Mutating a minibinder against a Streptomyces HPt domain-containing protein

Target sequence: MTAARQVHPDLAIMRETAAIVLDPAALAASRDEIAALIEDLTGHLHELVPAVEELTGSRPSTADQVCALAGLAEARRKLGQQPEEGREAAHARRLARVLVALSAHWETLSRPPVSP

Starting binder: MIENLTPEEREDLAAYIEAFRLFRRALRRKSGEVSAEDYAKFKKFLAMYTEDNELVFKIILELMKQ

Predicted complex (target, then binder):
Amino acid sequence: MTAARQVHPDLAIMRETAAIVLDPAALAASRDEIAALIEDLTGHLHELVPAVEELTGSRPSTADQVCALAGLAEARRKLGQQPEEGREAAHARRLARVLVALSAHWETLSRPPVSP
Amino acid sequence: MIENLTPEEREDLAAYIEAFRLFRRALRRKSGEVSAEDYAKFKKFLAMYTEDNELVFKIILELMKQ
């Protein structure tokens, strides 16, 4: 059941979370609010990374696939980082940008190339 | 200038250089060389992560000449 193997991520929710963090109003967010957003972004990335990886495969052959592979590496790098005290908001914004980028990679790779 | 990068910017640049190296290698293996359209796609990739994608791309190309 190939379709059951493919998680269909809810990109709208993921983009909404990223948009909250990337909005300049987030500069007023409390430390606790930033921590919660980081947890949400991290959870979204943990869902989205496997979904993009599935579409990219181990055999990238197009520029879009190779770029998505690089995006996966960038996402894993950011997920492995621990922000220093006082830099949590900057970390949240870096995670949000990666989430938006992976969402774009997923859409690009999941779209049929031209045809019906 | 490259010499004025913050530690975070240096780390990101190193990652983008590696991404470009792998990108070029993979497409050369498939097509024999990298087309102008393929380079444009890599620039779009950079734009997702940095607003200075034109400058970063030029820096990558200069460093890879060596």

Every structure and every effect on binding described here is a computer prediction, not a measurement.

1. Q: Binder L27, in helix 1, rests against target T62 and A63. What does L27M do? A: It is predicted to stabilize the complex, so this mutant becomes the template, the design on which further mutations are made. M27 keeps A63 and trades T62 for V66, which binder A26 now touches too. Flexible methionine may fit this small nonpolar patch better.

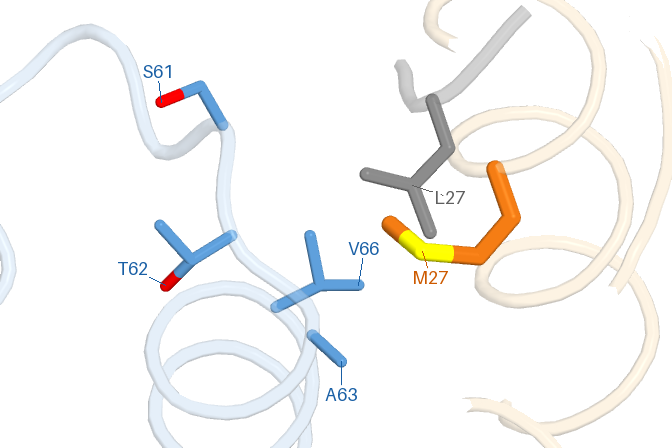
L27M beside target S61, T62, A63 and V66, with the old side chain gray, the new one orange and target residues blue. Only one of the repeated predictions is pictured each time, with dashes for its possible hydrogen bonds; some don't hold up in repeat predictions, and the text doesn't count them.

2. Q: In helix 1, binder D12 forms salt bridges with target K78 and R94, despite lying near acidic E74, and A19 grazes target A70. How do D12V and A19I fare together? A: Computed binding goes down sharply. The mutant has no reliable placement on the target. Losing an acid that faces two positive charges is a plausible cause, though I19 may contribute.

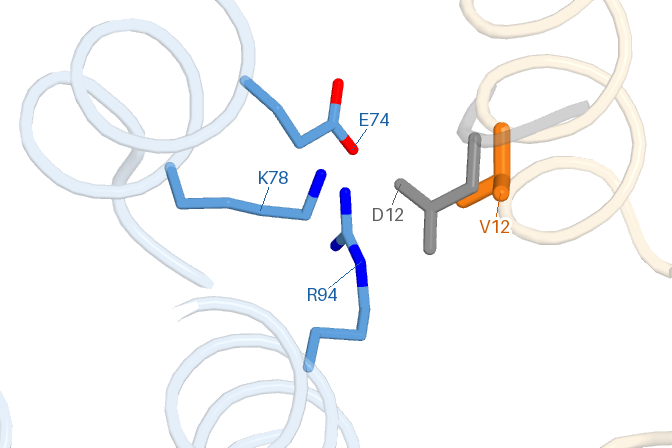
D12V, overlaid on the template's pose, with target E74, K78 and R94.

3. Q: Binder E8 pairs with target R87, and A15, also in helix 1, only brushes target E74 and R77. What about E8I with A15L? A: The predicted effect is strongly negative, and no dependable bound structure emerges. Isoleucine cannot form a salt bridge, and leucine may crowd the charged surface.

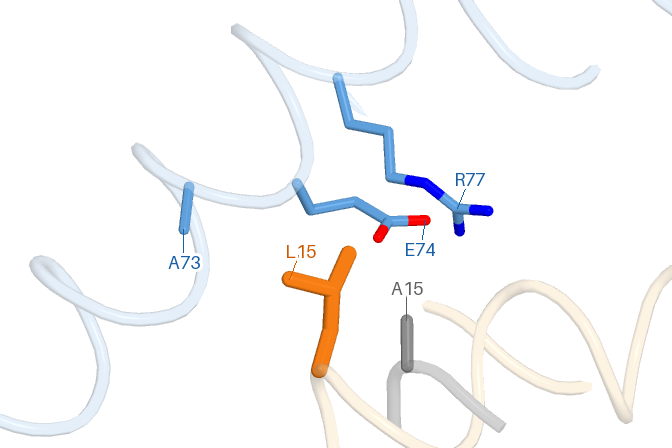
A15L with target A73, E74 and R77.

4. Q: What follows from T6P, at a binder loop position without steady target contact, plus A15V, at the alanine near target E74 and R77? A: The pair is expected to hurt. V15 leans on E74, while binder E8 and D12 lose their salt bridges to target R87 and R94, respectively. Either the branched valine or the rigid proline might shift the start of helix 1.

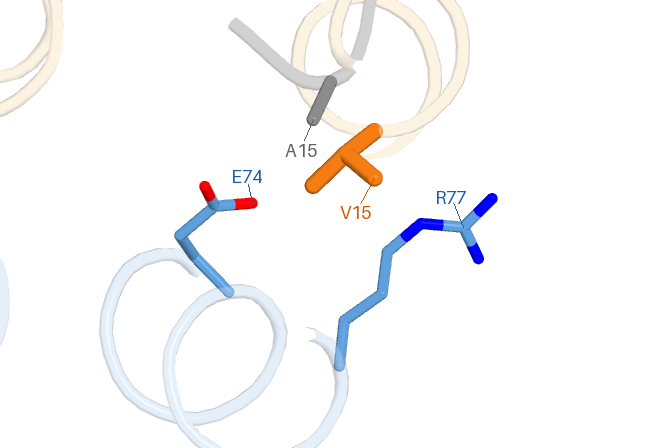
A15V with target E74 and R77.

5. Q: Binder P7, in helix 1, has no regular target partner, whereas D12 pairs with target K78 and R94. What happens with P7Q and D12W? A: This mutant is predicted to destabilize the complex greatly, and its position on the target is uncertain. As with valine, the likely cost is the missing negative charge, although neither D12 mutation is tested alone.

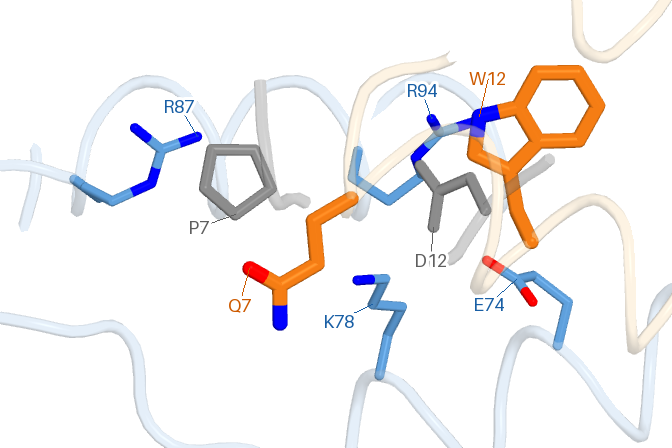
D12W and P7Q with target E74, K78, R87 and R94.

6. Q: Binder Y16, in helix 1, lightly touches target E74, and loop residue E51 has a salt bridge with target R97. What do Y16F and E51P do? A: Computed binding goes up, and both enter the template. F16 packs against E74, and P51 still lies against R97 without the charge pair. Binder E8 gains a bridge to target R94 as D12 loses its own. Closer ring packing or a stiffer loop could explain the gain.

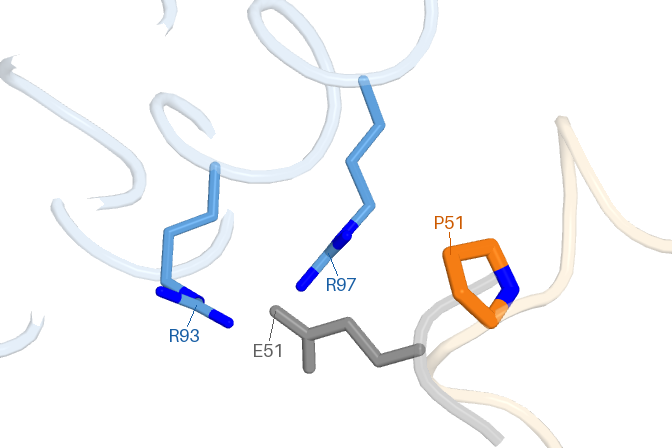
E51P with target R93 and R97.

7. Q: Binder E8 now pairs with target R94, and D38, in helix 2, sits against target A63. How does E8D with D38L turn out? A: The predicted effect is negative. D8 loses steady contact, leaving R94 to binder D12, and L38 scarcely reaches A63. Binder K41 also stops packing on target A63 and D64. Aspartate keeps the charge but may be too short.

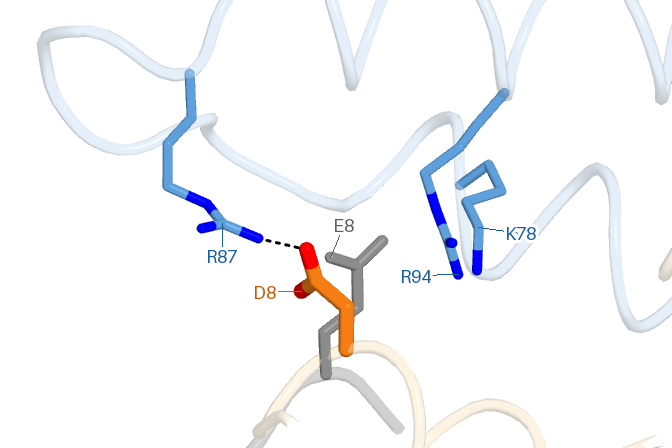
E8D with target K78, R87 and R94.

8. Q: Binder Y49, in helix 2, covers target G71, E74, V98, A101 and H105, hydrogen bonding to the last, while P51 touches target R97. What comes of Y49H and P51G? A: Computed binding stays about level, and the template is unchanged. H49 keeps G71, A101 and the hydrogen bond, while G51 makes only glancing contact. A smaller polar ring may preserve what matters most here.

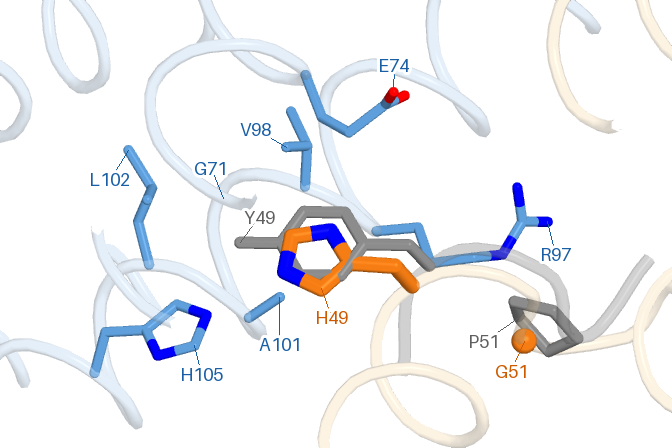
Y49H and P51G with target G71, E74, R97, V98, A101, L102 and H105.

9. Q: Binder T6 has no steady target contact, and A19 just reaches target A70. What is the effect of T6S with A19Y? A: They are expected to help, and both are carried forward. S6 stays off the interface, but Y19 spreads over target A70, A73 and E74 and hydrogen bonds to the backbone and side chain of E74. Tyrosine is the likelier contributor, covering surface that alanine leaves open.

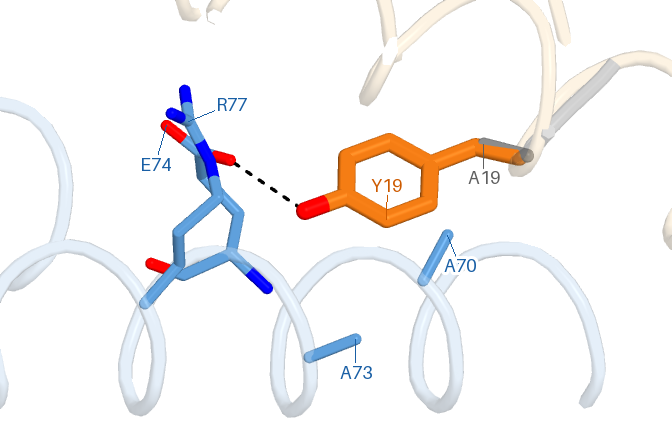
A19Y with target A70, A73, E74 and R77.

10. Q: Binder L22, in helix 1, grazes target V66, while A36 in helix 2 and I59 in helix 3 have no lasting target contact. What do L22I, A36D and I59L do? A: The predicted effect is positive, and all three join the template. The new residues add no contacts themselves, though binder Y49 regains packing on target G71 and its hydrogen bond to H105. Any benefit is probably indirect.

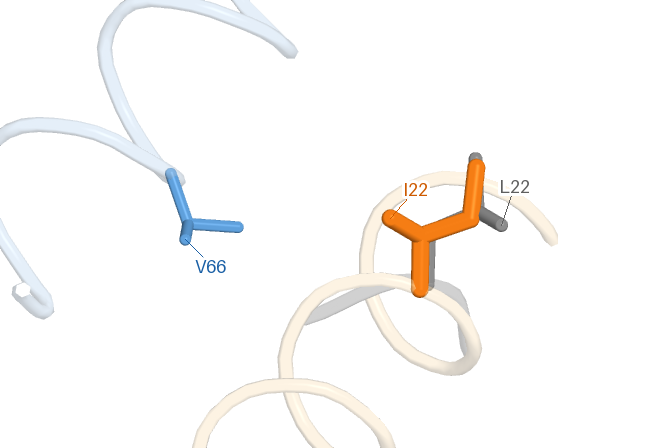
L22I with target V66.

11. Q: Binder E8 pairs with target R94, and F23, in helix 1, lies across target A63, V66 and C67. How do E8N and F23Y fare? A: They are expected to hurt badly. N8 merely brushes target E84, Y23 keeps the same partners, and binder K41 loses its salt bridge to target D64. The lost charge, or a hydroxyl on a nonpolar patch, could be responsible.

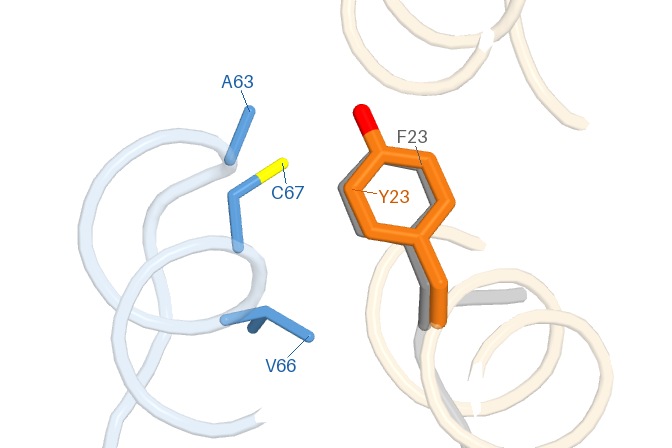
F23Y with target A63, V66 and C67.

12. Q: Neither binder R28, in helix 1, nor E54, early in helix 3, steadily touches the target. What happens with R28I and E54P? A: The pair is predicted to stabilize the complex, making this the new template. Both positions remain off the interface, so contacts do not explain the result. Proline often suits the start of a helix and might steady the fold.

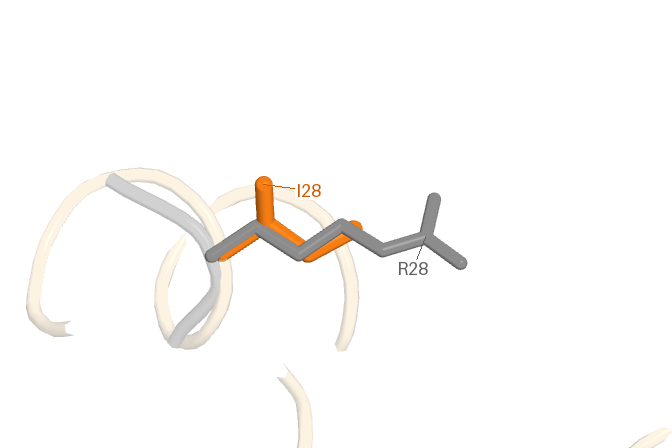
R28I, with no target residue close enough to draw.

13. Q: Binder E11, in helix 1, makes light contact with target R77 and Q81. What does E11L do? A: The predicted effect is essentially neutral, so the template keeps E11. Leucine only skims R77, suggesting that this edge position does not need a charge.

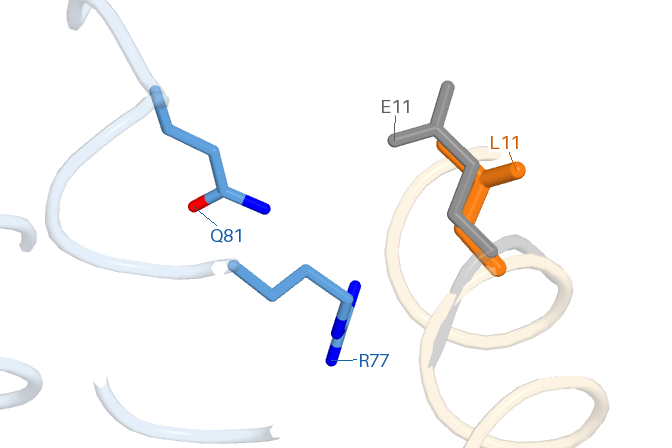
E11L with target R77 and Q81.

14. Q: Binder A15 now rests on target R77, I22 has no steady target partner, and D38 grazes target A63. What about A15G, I22R and D38L? A: Computed binding falls steeply, with no trustworthy bound arrangement. Glycine removes a contacting methyl group and may loosen helix 1, but D38L also appears in mutant 7, and the three effects cannot be separated.

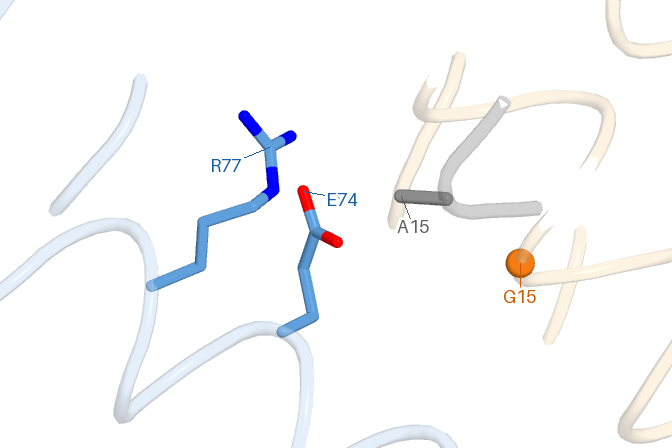
A15G with target E74 and R77.

15. Q: Binder K30, in helix 1, skims target S61, T62 and A63; Y49 spans the target surface from G71 to H105; and P51 touches target R97. What do K30T, Y49S and P51E do? A: They are predicted to destabilize the complex. T30 hydrogen bonds to the S61 backbone and E51 restores the R97 salt bridge, but S49 hardly reaches target A101. Unlike histidine, serine loses the H105 hydrogen bond and nearly all packing, which may outweigh those gains.

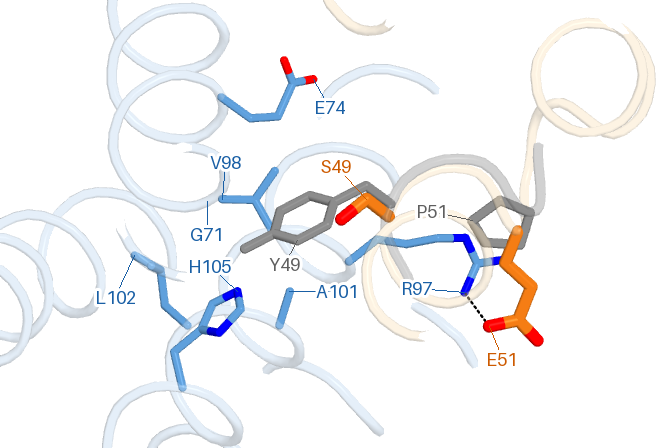
Y49S and P51E with target G71, E74, R97, V98, A101, L102 and H105.

16. Q: Binder F23 covers target A63, V66 and C67, and loop residue D52 pairs with target R97. How does F23V with D52Y turn out? A: The predicted effect is large and negative. V23 loses A63, while Y52 packs on target K78, R94 and R97 and makes hydrogen bonds with E74 and R94. These additions apparently cannot offset the smaller side chain at 23, the lost salt bridge, or both.

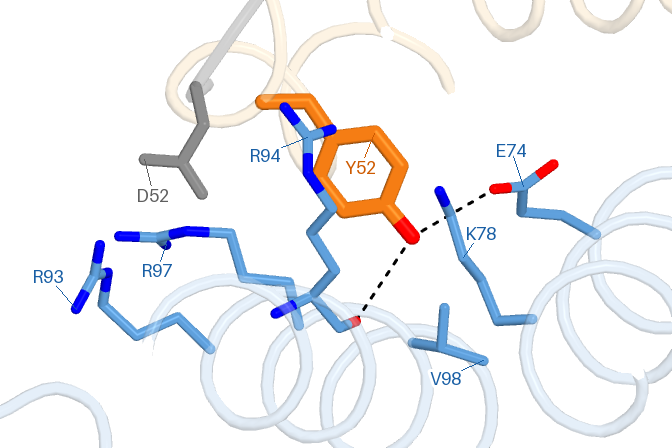
D52Y with target E74, K78, R93, R94, R97 and V98.

17. Q: Binder E11 brushes target R77 and Q81, and Y19 both packs on and hydrogen bonds to target E74. What follows from E11F and Y19F? A: Computed binding drops a long way. F11 packs on R77, displacing the contact from binder A15, and F19 keeps its packing but has no hydrogen bonds to E74. Since E11L is tolerated, the missing hydroxyl is the likelier cause, though the bulkier F11 may share the blame.

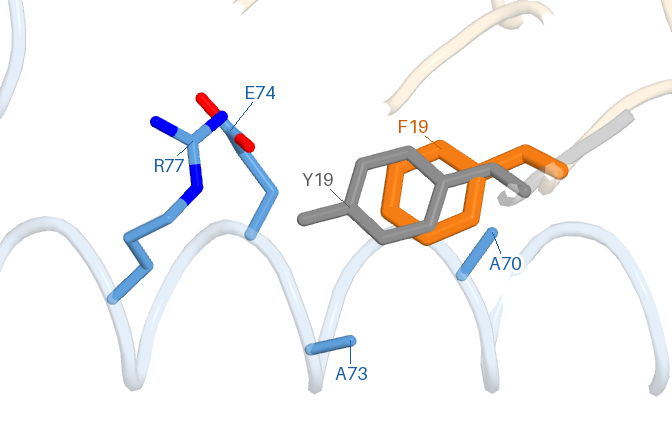
Y19F with target A70, A73, E74 and R77.

The best design overall is mutant 12, predicted to bind far better than the start, with a confidently modelled interface. It carries T6S, Y16F, A19Y, L22I, L27M, R28I, A36D, E51P, E54P and I59L.

Final binder: MIENLSPEEREDLAAFIEYFRIFRRAMIRKSGEVSDEDYAKFKKFLAMYTPDNPLVFKLILELMKQ

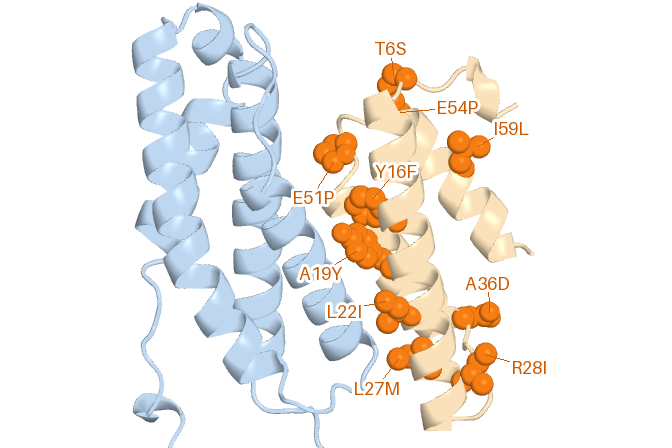
The final complex, with the target pale blue, the binder pale orange and side chains that differ from the start as orange spheres.

What does this target want from a binder? The predictions favor nonpolar side chains, binder F23, M27 and F45, over the target's helical patch of A63, V66, C67, A70 and G71. They favor rings beside target E74: binder F16 for packing, and Y19 with its hydrogen-bonding hydroxyl. Binder position 49 seems to need a ring that can hydrogen bond to target H105, either tyrosine or histidine.

Around this core, the predictions favor complementary charges: binder E8 with target R94, D12 with R77 and K78, D52 with R97, and K41 with D64. Binder position 51 can do without an acid, and alanine suits position 15.

The changes to avoid in the binder are removing the acids at 8, 12 or 52, shortening E8, replacing A15 or F23, putting leucine at 38 or serine at 49, and dropping the Y19 hydroxyl. Each is tested only alongside other mutations, so these cautions are inferences.